# Side-chain replacements in a minibinder against bacterial guanylate kinase

The binding site on bacterial guanylate kinase poses a problem of mixed chemistry. Its loops are rich in arginine and also carry acidic and hydroxyl groups, while its helices and strands contribute aliphatic and aromatic surface. A binder must cover the nonpolar parts without stranding polar groups away from water.

Target sequence: MSSKRGLLFIVSGPSGVGKSTLVARVIARVPGLVYSVSYTTRPQRPTEIEGRDYHFVSRREFERMREAGELIEWAEVYGHLYGRSHAALERELAAGRDVILSIDVQGAAAFRRLPLRSVSIFVLPPSFEVLVERLRARATEHRLSLEQRLAIARQEVQHYRDFDYVIINDRLEEALALLEAIILAERQRRHRMEEEVHAILRTFASGAQARDRTESV

Starting binder, a three-helix design of 70 residues: MLTVEERIEIAENEFEDIISRTSNSLFYHDFEFKFYRLVDDYEKGGVTAKELKKFLENAKELVEEFEELQ

In silico complex, binder last:
Amino acid sequence: MSSKRGLLFIVSGPSGVGKSTLVARVIARVPGLVYSVSYTTRPQRPTEIEGRDYHFVSRREFERMREAGELIEWAEVYGHLYGRSHAALERELAAGRDVILSIDVQGAAAFRRLPLRSVSIFVLPPSFEVLVERLRARATEHRLSLEQRLAIARQEVQHYRDFDYVIINDRLEEALALLEAIILAERQRRHRMEEEVHAILRTFASGAQARDRTESV
Amino acid sequence: MLTVEERIEIAENEFEDIISRTSNSLFYHDFEFKFYRLVDDYEKGGVTAKELKKFLENAKELVEEFEELQ
């Protein structure tokens, strides 16, 4: 773990494109990359682990967080509150961990409005026909019809313009390699390497001084 | 009898049937991430088919509790 502030990666794309699969797998491949755990007022189940599955908080505590502006987004789901904390995200980044999320285009737009730098990736299927095939093969009892899901996808793909990178997910391993490459490349931006570079440059100056001393003798 | 790939496909379909009952994208994406983390572990031999099935049973119970609260 570097002492430098971590990067935030946001992965979005239409339903059925495989963004959550890509995120889960890239976390397993790239050291120092974590998912941001959400907050909930739902009571913790015996099989769940605090800080891993959710941050379980009281409704009073959640409302305090919301009123204090600590939540990037929140919603009520079946009588319980769920929220993504700006403060929790900031703690991970300040600790030097990179954070990656898979979210829909509305969630990504909310992140863009924050004074929080992020690297954004949009995932596309190779064609509409492939997306239709993927959606038809999955979730046959989905609450929305296939036609409704496709209409939503048509609207969602127009948002690619709002993202820094585009990945076409045709073959999973190729898309995963591209996502990994983006993360590794962003870590190496010159402005992020200043501490390491200055340490190296000091050795060049010390070596020059040593050579000068030797030659003057 | 089932291959790893066939078992993953069955699990993916079952998961989507369970979680698609919710309209909230924040909840859906968080839970979907957890599922695909587990699928990756299963594919690599790090978890068993029983563990994968247990996750799906827990997810189903959670969604059913939500439906009862409406």

All structures and outcomes were computed with a model, and none was measured. Each step was made from, and compared with, the best design so far, called the parent. Replacements always refer to the binder.

## Step 1. Y36E

Tyr36, in the binder's second helix, lay against the target's Ser20 and Thr21. With Y36E, predicted affinity fell, and the parent was retained. The model could not place the variant reliably, so no new contacts could be read. Glutamate may have been a poor substitute because it offered less surface than the ring.

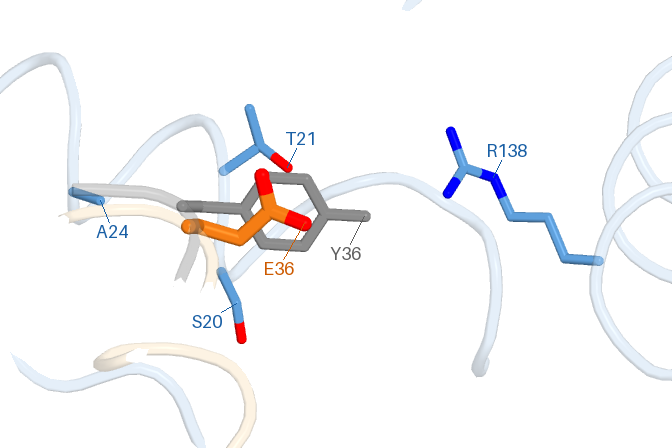
Y36E near target Ser20, Thr21, Ala24 and Arg138, with the old side chain in gray, the new one in orange and target residues in blue. Here and below, any dashes link polar atoms that lie close in one sampled model; some don't hold up in repeat predictions, and the text doesn't count them.

## Step 2. E32D

One helical turn away, binder Glu32 rested against the target's Ser20 and hydrogen-bonded to it. E32D scored below the parent and was dropped. Its binding geometry was uncertain. Aspartate holds the same charge closer to the backbone, where it may have been harder to accommodate, and it is also less favorable in a helix.

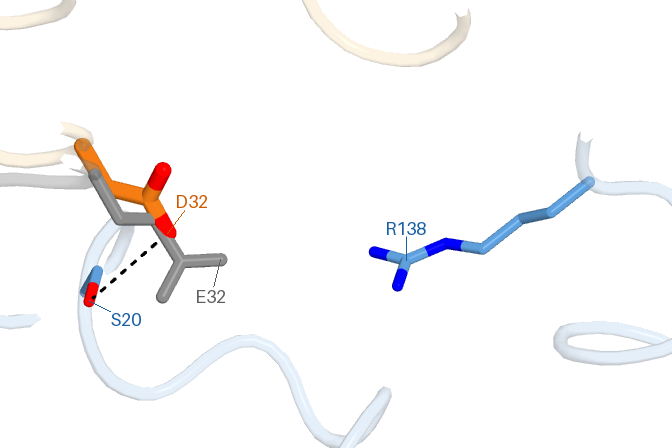
E32D with target Ser20 and Arg138.

## Step 3. Y36I

Y36I exchanged the ring covering target Ser20 and Thr21 for a branched aliphatic group. The change was predicted to destabilize the complex, and no dependable pose emerged. Nonpolar character alone was apparently insufficient, perhaps because isoleucine lacks the reach and flat face of tyrosine.

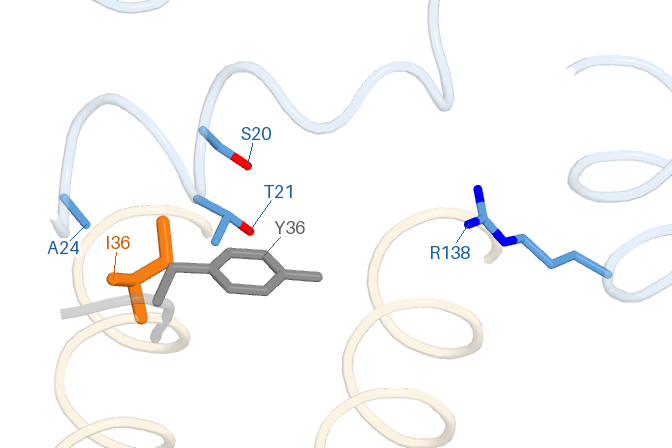
Y36I with target Ser20, Thr21, Ala24 and Arg138.

## Step 4. Y36Q

Y36Q put a neutral amide in place of the same tyrosine beside target Ser20 and Thr21. By the model, this variant was less likely to bind, and its placement was again unresolved. Charged, aliphatic and neutral polar substitutes had all fallen short, which suggested that the size or shape of the ring mattered.

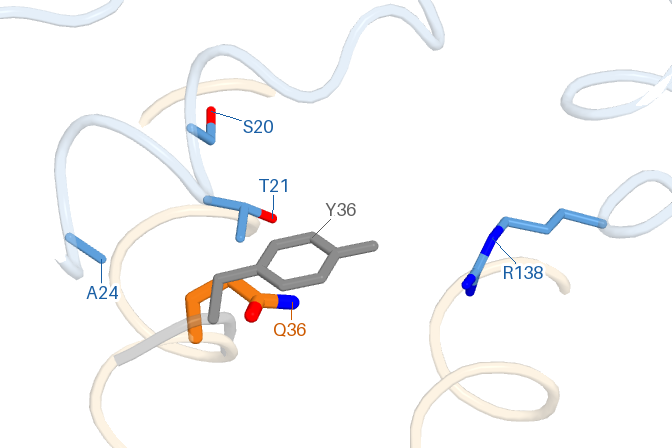
Y36Q with target Ser20, Thr21, Ala24 and Arg138.

## Step 5. D30I

Asp30, in the binder's second helix, hydrogen-bonded to target Tyr35 and Ser38 and formed a salt bridge with Arg84. Predicted affinity decreased with D30I, so aspartate stayed. The model gave no trustworthy arrangement of the complex. Isoleucine can make none of these bonds and probably left that polar cluster without a partner.

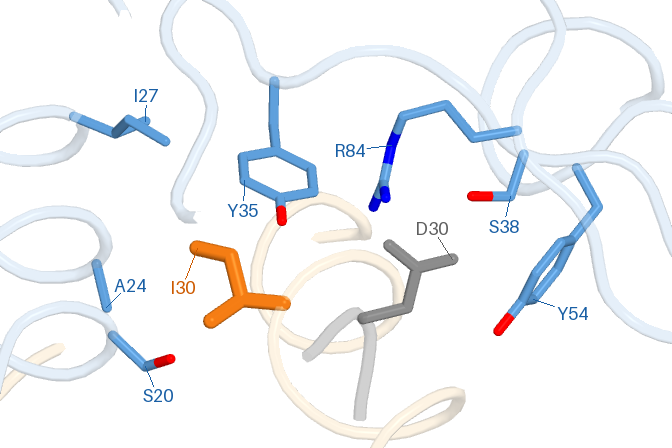
D30I with target Ser20, Ala24, Ile27, Tyr35, Ser38, Tyr54 and Arg84.

## Step 6. S23D

Ser23, in the loop after the binder's first helix, sat against target Arg143. S23D scored about level with the parent and was not kept. Aspartate lay against the same arginine without forming a salt bridge, which may explain why the complementary charge added nothing.

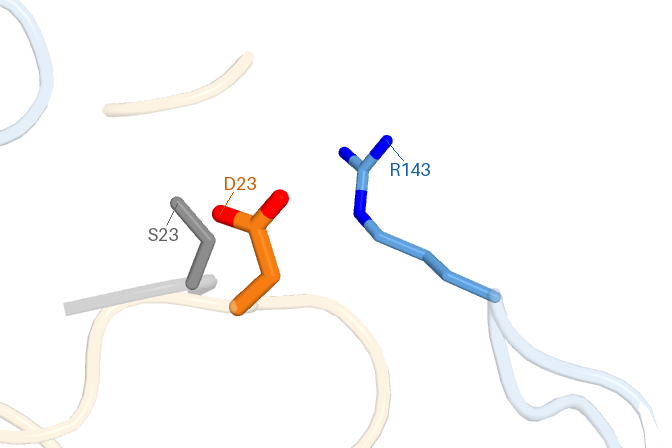
S23D beside target Arg143.

## Step 7. Q70M

The binder's terminal Gln70 leaned on target Tyr78. Q70M left predicted affinity essentially unchanged, and the parent stood. Methionine preserved the contact, but a probably mobile chain end may gain little from extra hydrophobicity.

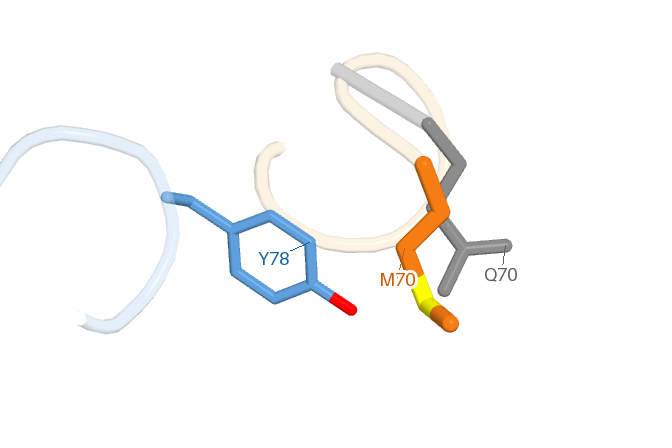
Q70M beside target Tyr78, with the old binder overlaid on the new pose.

## Step 8. H29N/K34N

H29N/K34N altered two positions in the second helix. Binder His29 had contacted target Ser102 and Ile103 and hydrogen-bonded to the backbone of Asp104, while binder Lys34 lay against target Asp53 and bonded to its backbone. The double variant scored above the parent and succeeded it.

Asn29 only grazed target Tyr35, Ser102 and Ile103, and Asn34 stayed against Asp53 without the hydrogen bond. Elsewhere, binder Leu26 gained contact with target Ala75, and binder Asp30 with target Tyr54. Smaller side chains may have let the helix settle more closely, but neither replacement could be credited alone.

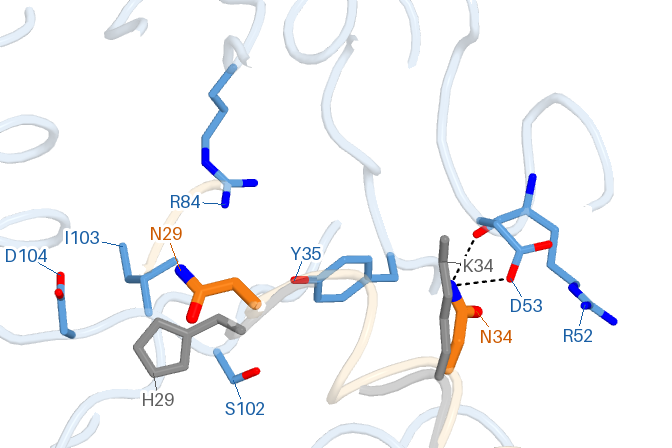
H29N/K34N with target Tyr35, Arg52, Asp53, Arg84, Ser102, Ile103 and Asp104.

## Step 9. D40V

Asp40, further along the binder's second helix, touched target Arg25 and formed a salt bridge with it. Predicted affinity rose sharply with D40V, which was carried forward. Valine nestled against both Arg25 and the neighboring Ala24. The alanine methyl group and the aliphatic stem of the arginine form a nonpolar patch, and covering it was probably worth more than an ion pair competing with water.

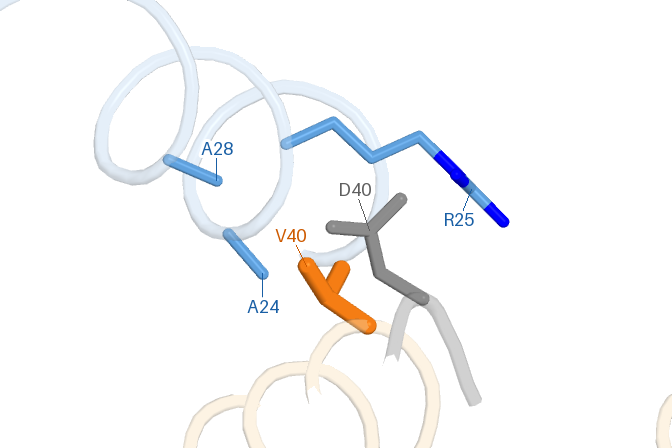
D40V with target Ala24, Arg25 and Ala28.

## Step 10. L62I

Leu62, in the binder's third helix, lay against target Arg42 and Arg45. L62I made no appreciable difference to predicted affinity and was set aside. Isoleucine met the same arginines, suggesting that either isomer supplied adequate nonpolar surface.

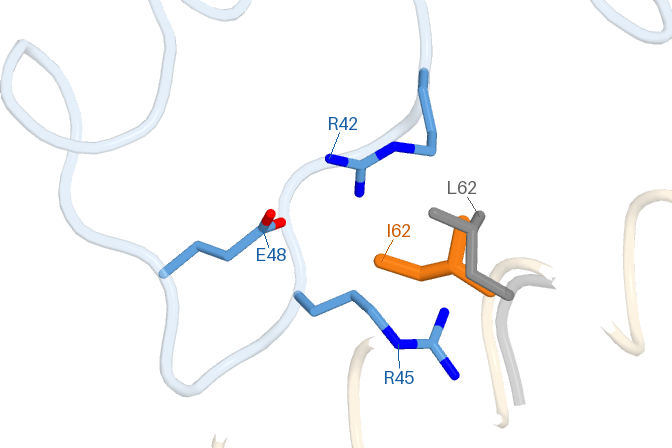
L62I with target Arg42, Arg45 and Glu48.

## Step 11. Y28K

Tyr28, in the binder's second helix, had no persistent contact with the target. Y28K scored on a par with the parent and was not adopted. Lysine brushed target His142, and binder Asp17 gained a hydrogen bond to the backbone of target Thr140. Position 28 seemed too peripheral for its chemistry to matter much.

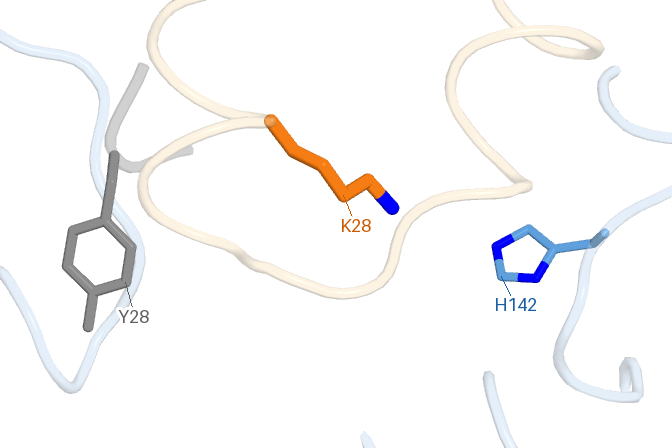
Y28K near target His142, with the old binder overlaid on the new pose.

## Step 12. N29S

In the current parent, binder Asn29 had no steady partner on the target. With N29S, the design was about as likely to bind, by the model, and asparagine remained. Serine made only marginal contact with target Ser20, Tyr35, Arg84 and Ser102 to Asp104. The bond from binder Asp17 to target Thr140 appeared again, while a salt bridge from binder Glu12 to target Arg138 was lost. Either small polar residue appeared to be tolerated.

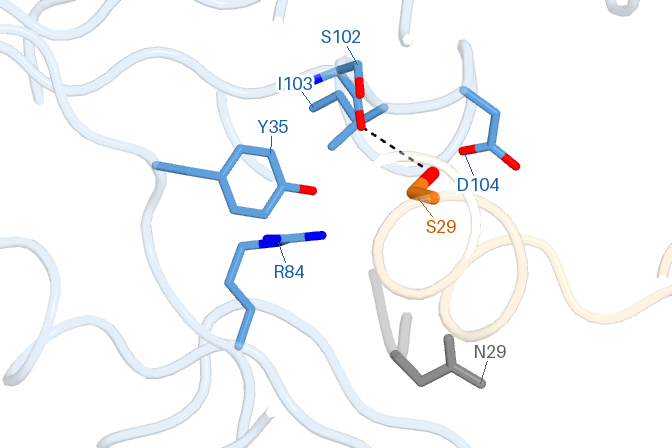
N29S with target Tyr35, Arg84, Ser102, Ile103 and Asp104, with the old binder overlaid on the new pose.

## Step 13. F66A

Phe66, in the binder's third helix, rested on target Tyr78. F66A was predicted to destabilize the complex and was discarded. Alanine scarcely reached the tyrosine, so lost aromatic packing was the likely cause. The salt bridge from binder Glu12 to target Arg138 also vanished, but that had happened in step 12 without a penalty.

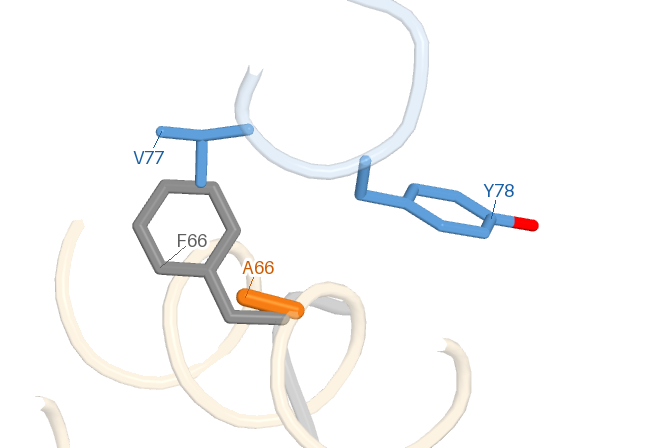
F66A with target Val77 and Tyr78, with the old binder overlaid on the new pose.

## Step 14. E16I/F33A

E16I/F33A changed the first and second helices together. Binder Glu16 had lain against target Arg138, and binder Phe33 against target Val23, Ala24, Ile27 and Tyr35. Predicted affinity decreased, and neither replacement was kept.

Ile16 still met Arg138, whereas Ala33 retained only Tyr35. Binder Arg37 shifted toward target Ala24 and Tyr35 and bonded to the backbone of Arg52, giving up its packing and like-charge approach to Arg52 and its salt bridge with Asp53. Uncovering the hydrophobic patch was a plausible cause of the decline, although a contribution from E16I could not be excluded.

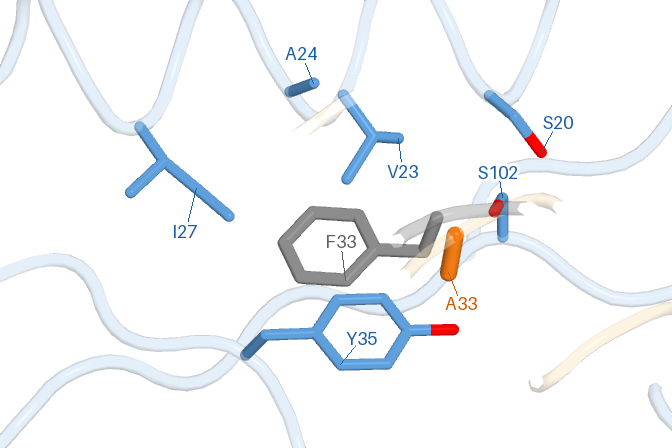
F33A with target Ser20, Val23, Ala24, Ile27, Tyr35 and Ser102.

## Step 15. F31Y/L69D

Binder Phe31, in the second helix, skimmed target Tyr54, and binder Leu69, in the third, lay against target Tyr78. F31Y/L69D scored much as the parent did and was not retained. Tyr31 lightly touched target Glu48 and Tyr54, while Asp69 kept only a faint contact with Tyr78. Both positions may have been permissive, though opposing effects could have cancelled.

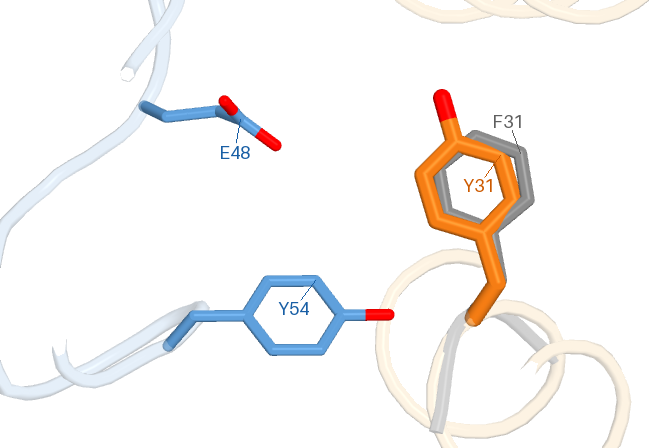
F31Y with target Glu48 and Tyr54.

## Step 16. R21Q

Arg21, in the binder's first helix, made only glancing contact with target Glu141 and Arg143. Predicted affinity fell with R21Q, so arginine stayed. Glutamine touched the same residues just as lightly, and the contacts therefore did not explain the result. A longer-range attraction to Glu141 may have been lost.

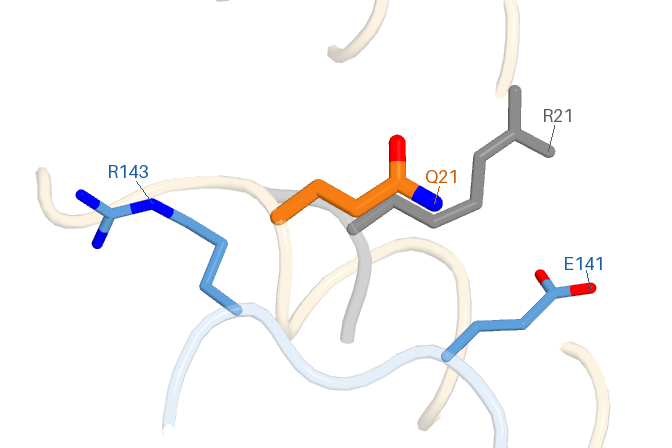
R21Q with target Glu141 and Arg143.

## Step 17. L69Y

L69Y placed a ring where the binder's leucine had met target Tyr78. Predicted affinity held steady, and the parent was unchanged. Tyrosine kept the contact, and, as in step 12, binder Asp17 gained its bond to target Thr140 while binder Glu12 lost target Arg138. Together with step 15, this suggested that position 69 had little side-chain preference.

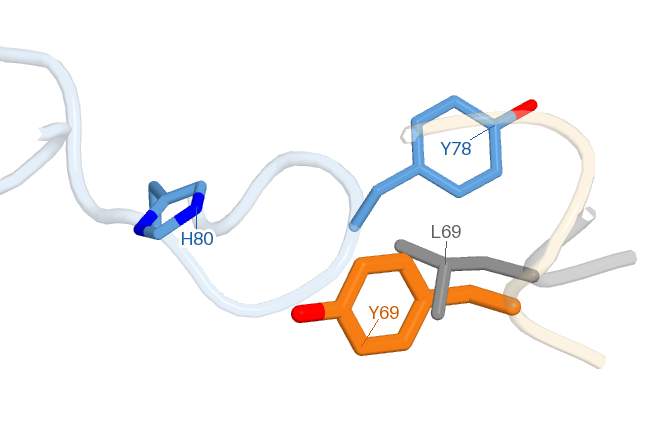
L69Y with target Tyr78 and His80.

## Step 18. E32S

Binder Glu32 still lay against target Ser20 and hydrogen-bonded to it. With E32S, predicted affinity increased, and the variant became the parent. Serine made only slight contact with Ser20, but elsewhere binder Asn13 bonded to target Arg138, binder Asp17 bonded to the backbone of target Thr140, and binder Ser23 came against target Arg143.

Since aspartate had scored lower here, albeit in an earlier parent, shortening alone was an unlikely explanation. A small, uncharged residue may have avoided the cost of confining a carboxylate and allowed neighboring contacts to form.

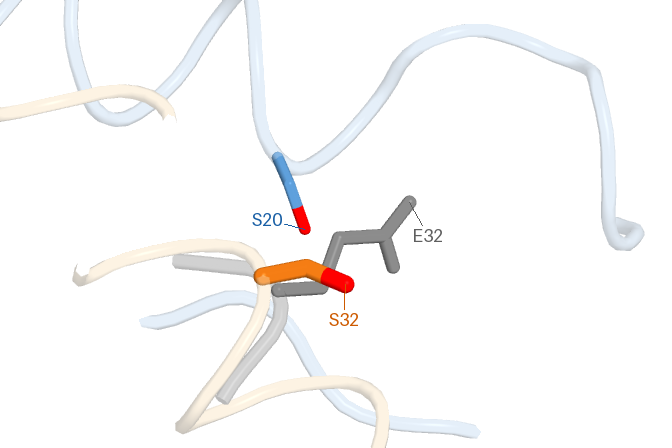
E32S beside target Ser20.

## The resulting design

The best design overall carried H29N/E32S/K34N/D40V, all in the second helix. It scored far above the starting binder, and its interface was modelled with confidence.

Final sequence: MLTVEERIEIAENEFEDIISRTSNSLFYNDFSFNFYRLVVDYEKGGVTAKELKKFLENAKELVEEFEELQ

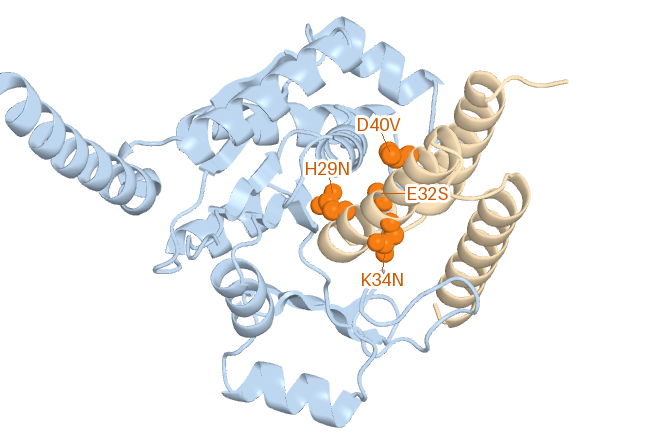
The final complex, with the target in pale blue, the binder in pale orange and the side chains that differ from the start as orange spheres.

## What the predictions favor

The binder's second helix carried the core of the modelled interface. The predictions favored tyrosine at position 36 over target Ser20 and Thr21, aspartate at 30 among target Tyr35, Ser38 and Arg84, and a compact nonpolar residue at 40 against target Ala24 and Arg25. A large hydrophobic residue at 33 also seemed preferable, though it was changed only in a pair. Serine was favored at 32. Asparagines at 29 and 34 were favored jointly, and serine served equally at 29.

On the flanking helices, the predictions supported keeping binder Phe66 against target Tyr78 and binder Arg21 near target Glu141. Binder positions 23, 28, 62, 69 and 70 were indifferent to the replacements tried, as was 31 within its pair.

The changes to avoid, by the model, were shrinking the aromatic side chains at 36, 66 and probably 33, making 30 nonpolar, neutralizing 21, and placing a carboxylate at 32 or 40. Charge pairing alone was a poor guide, since the largest predicted gain came from trading a salt bridge for nonpolar contact.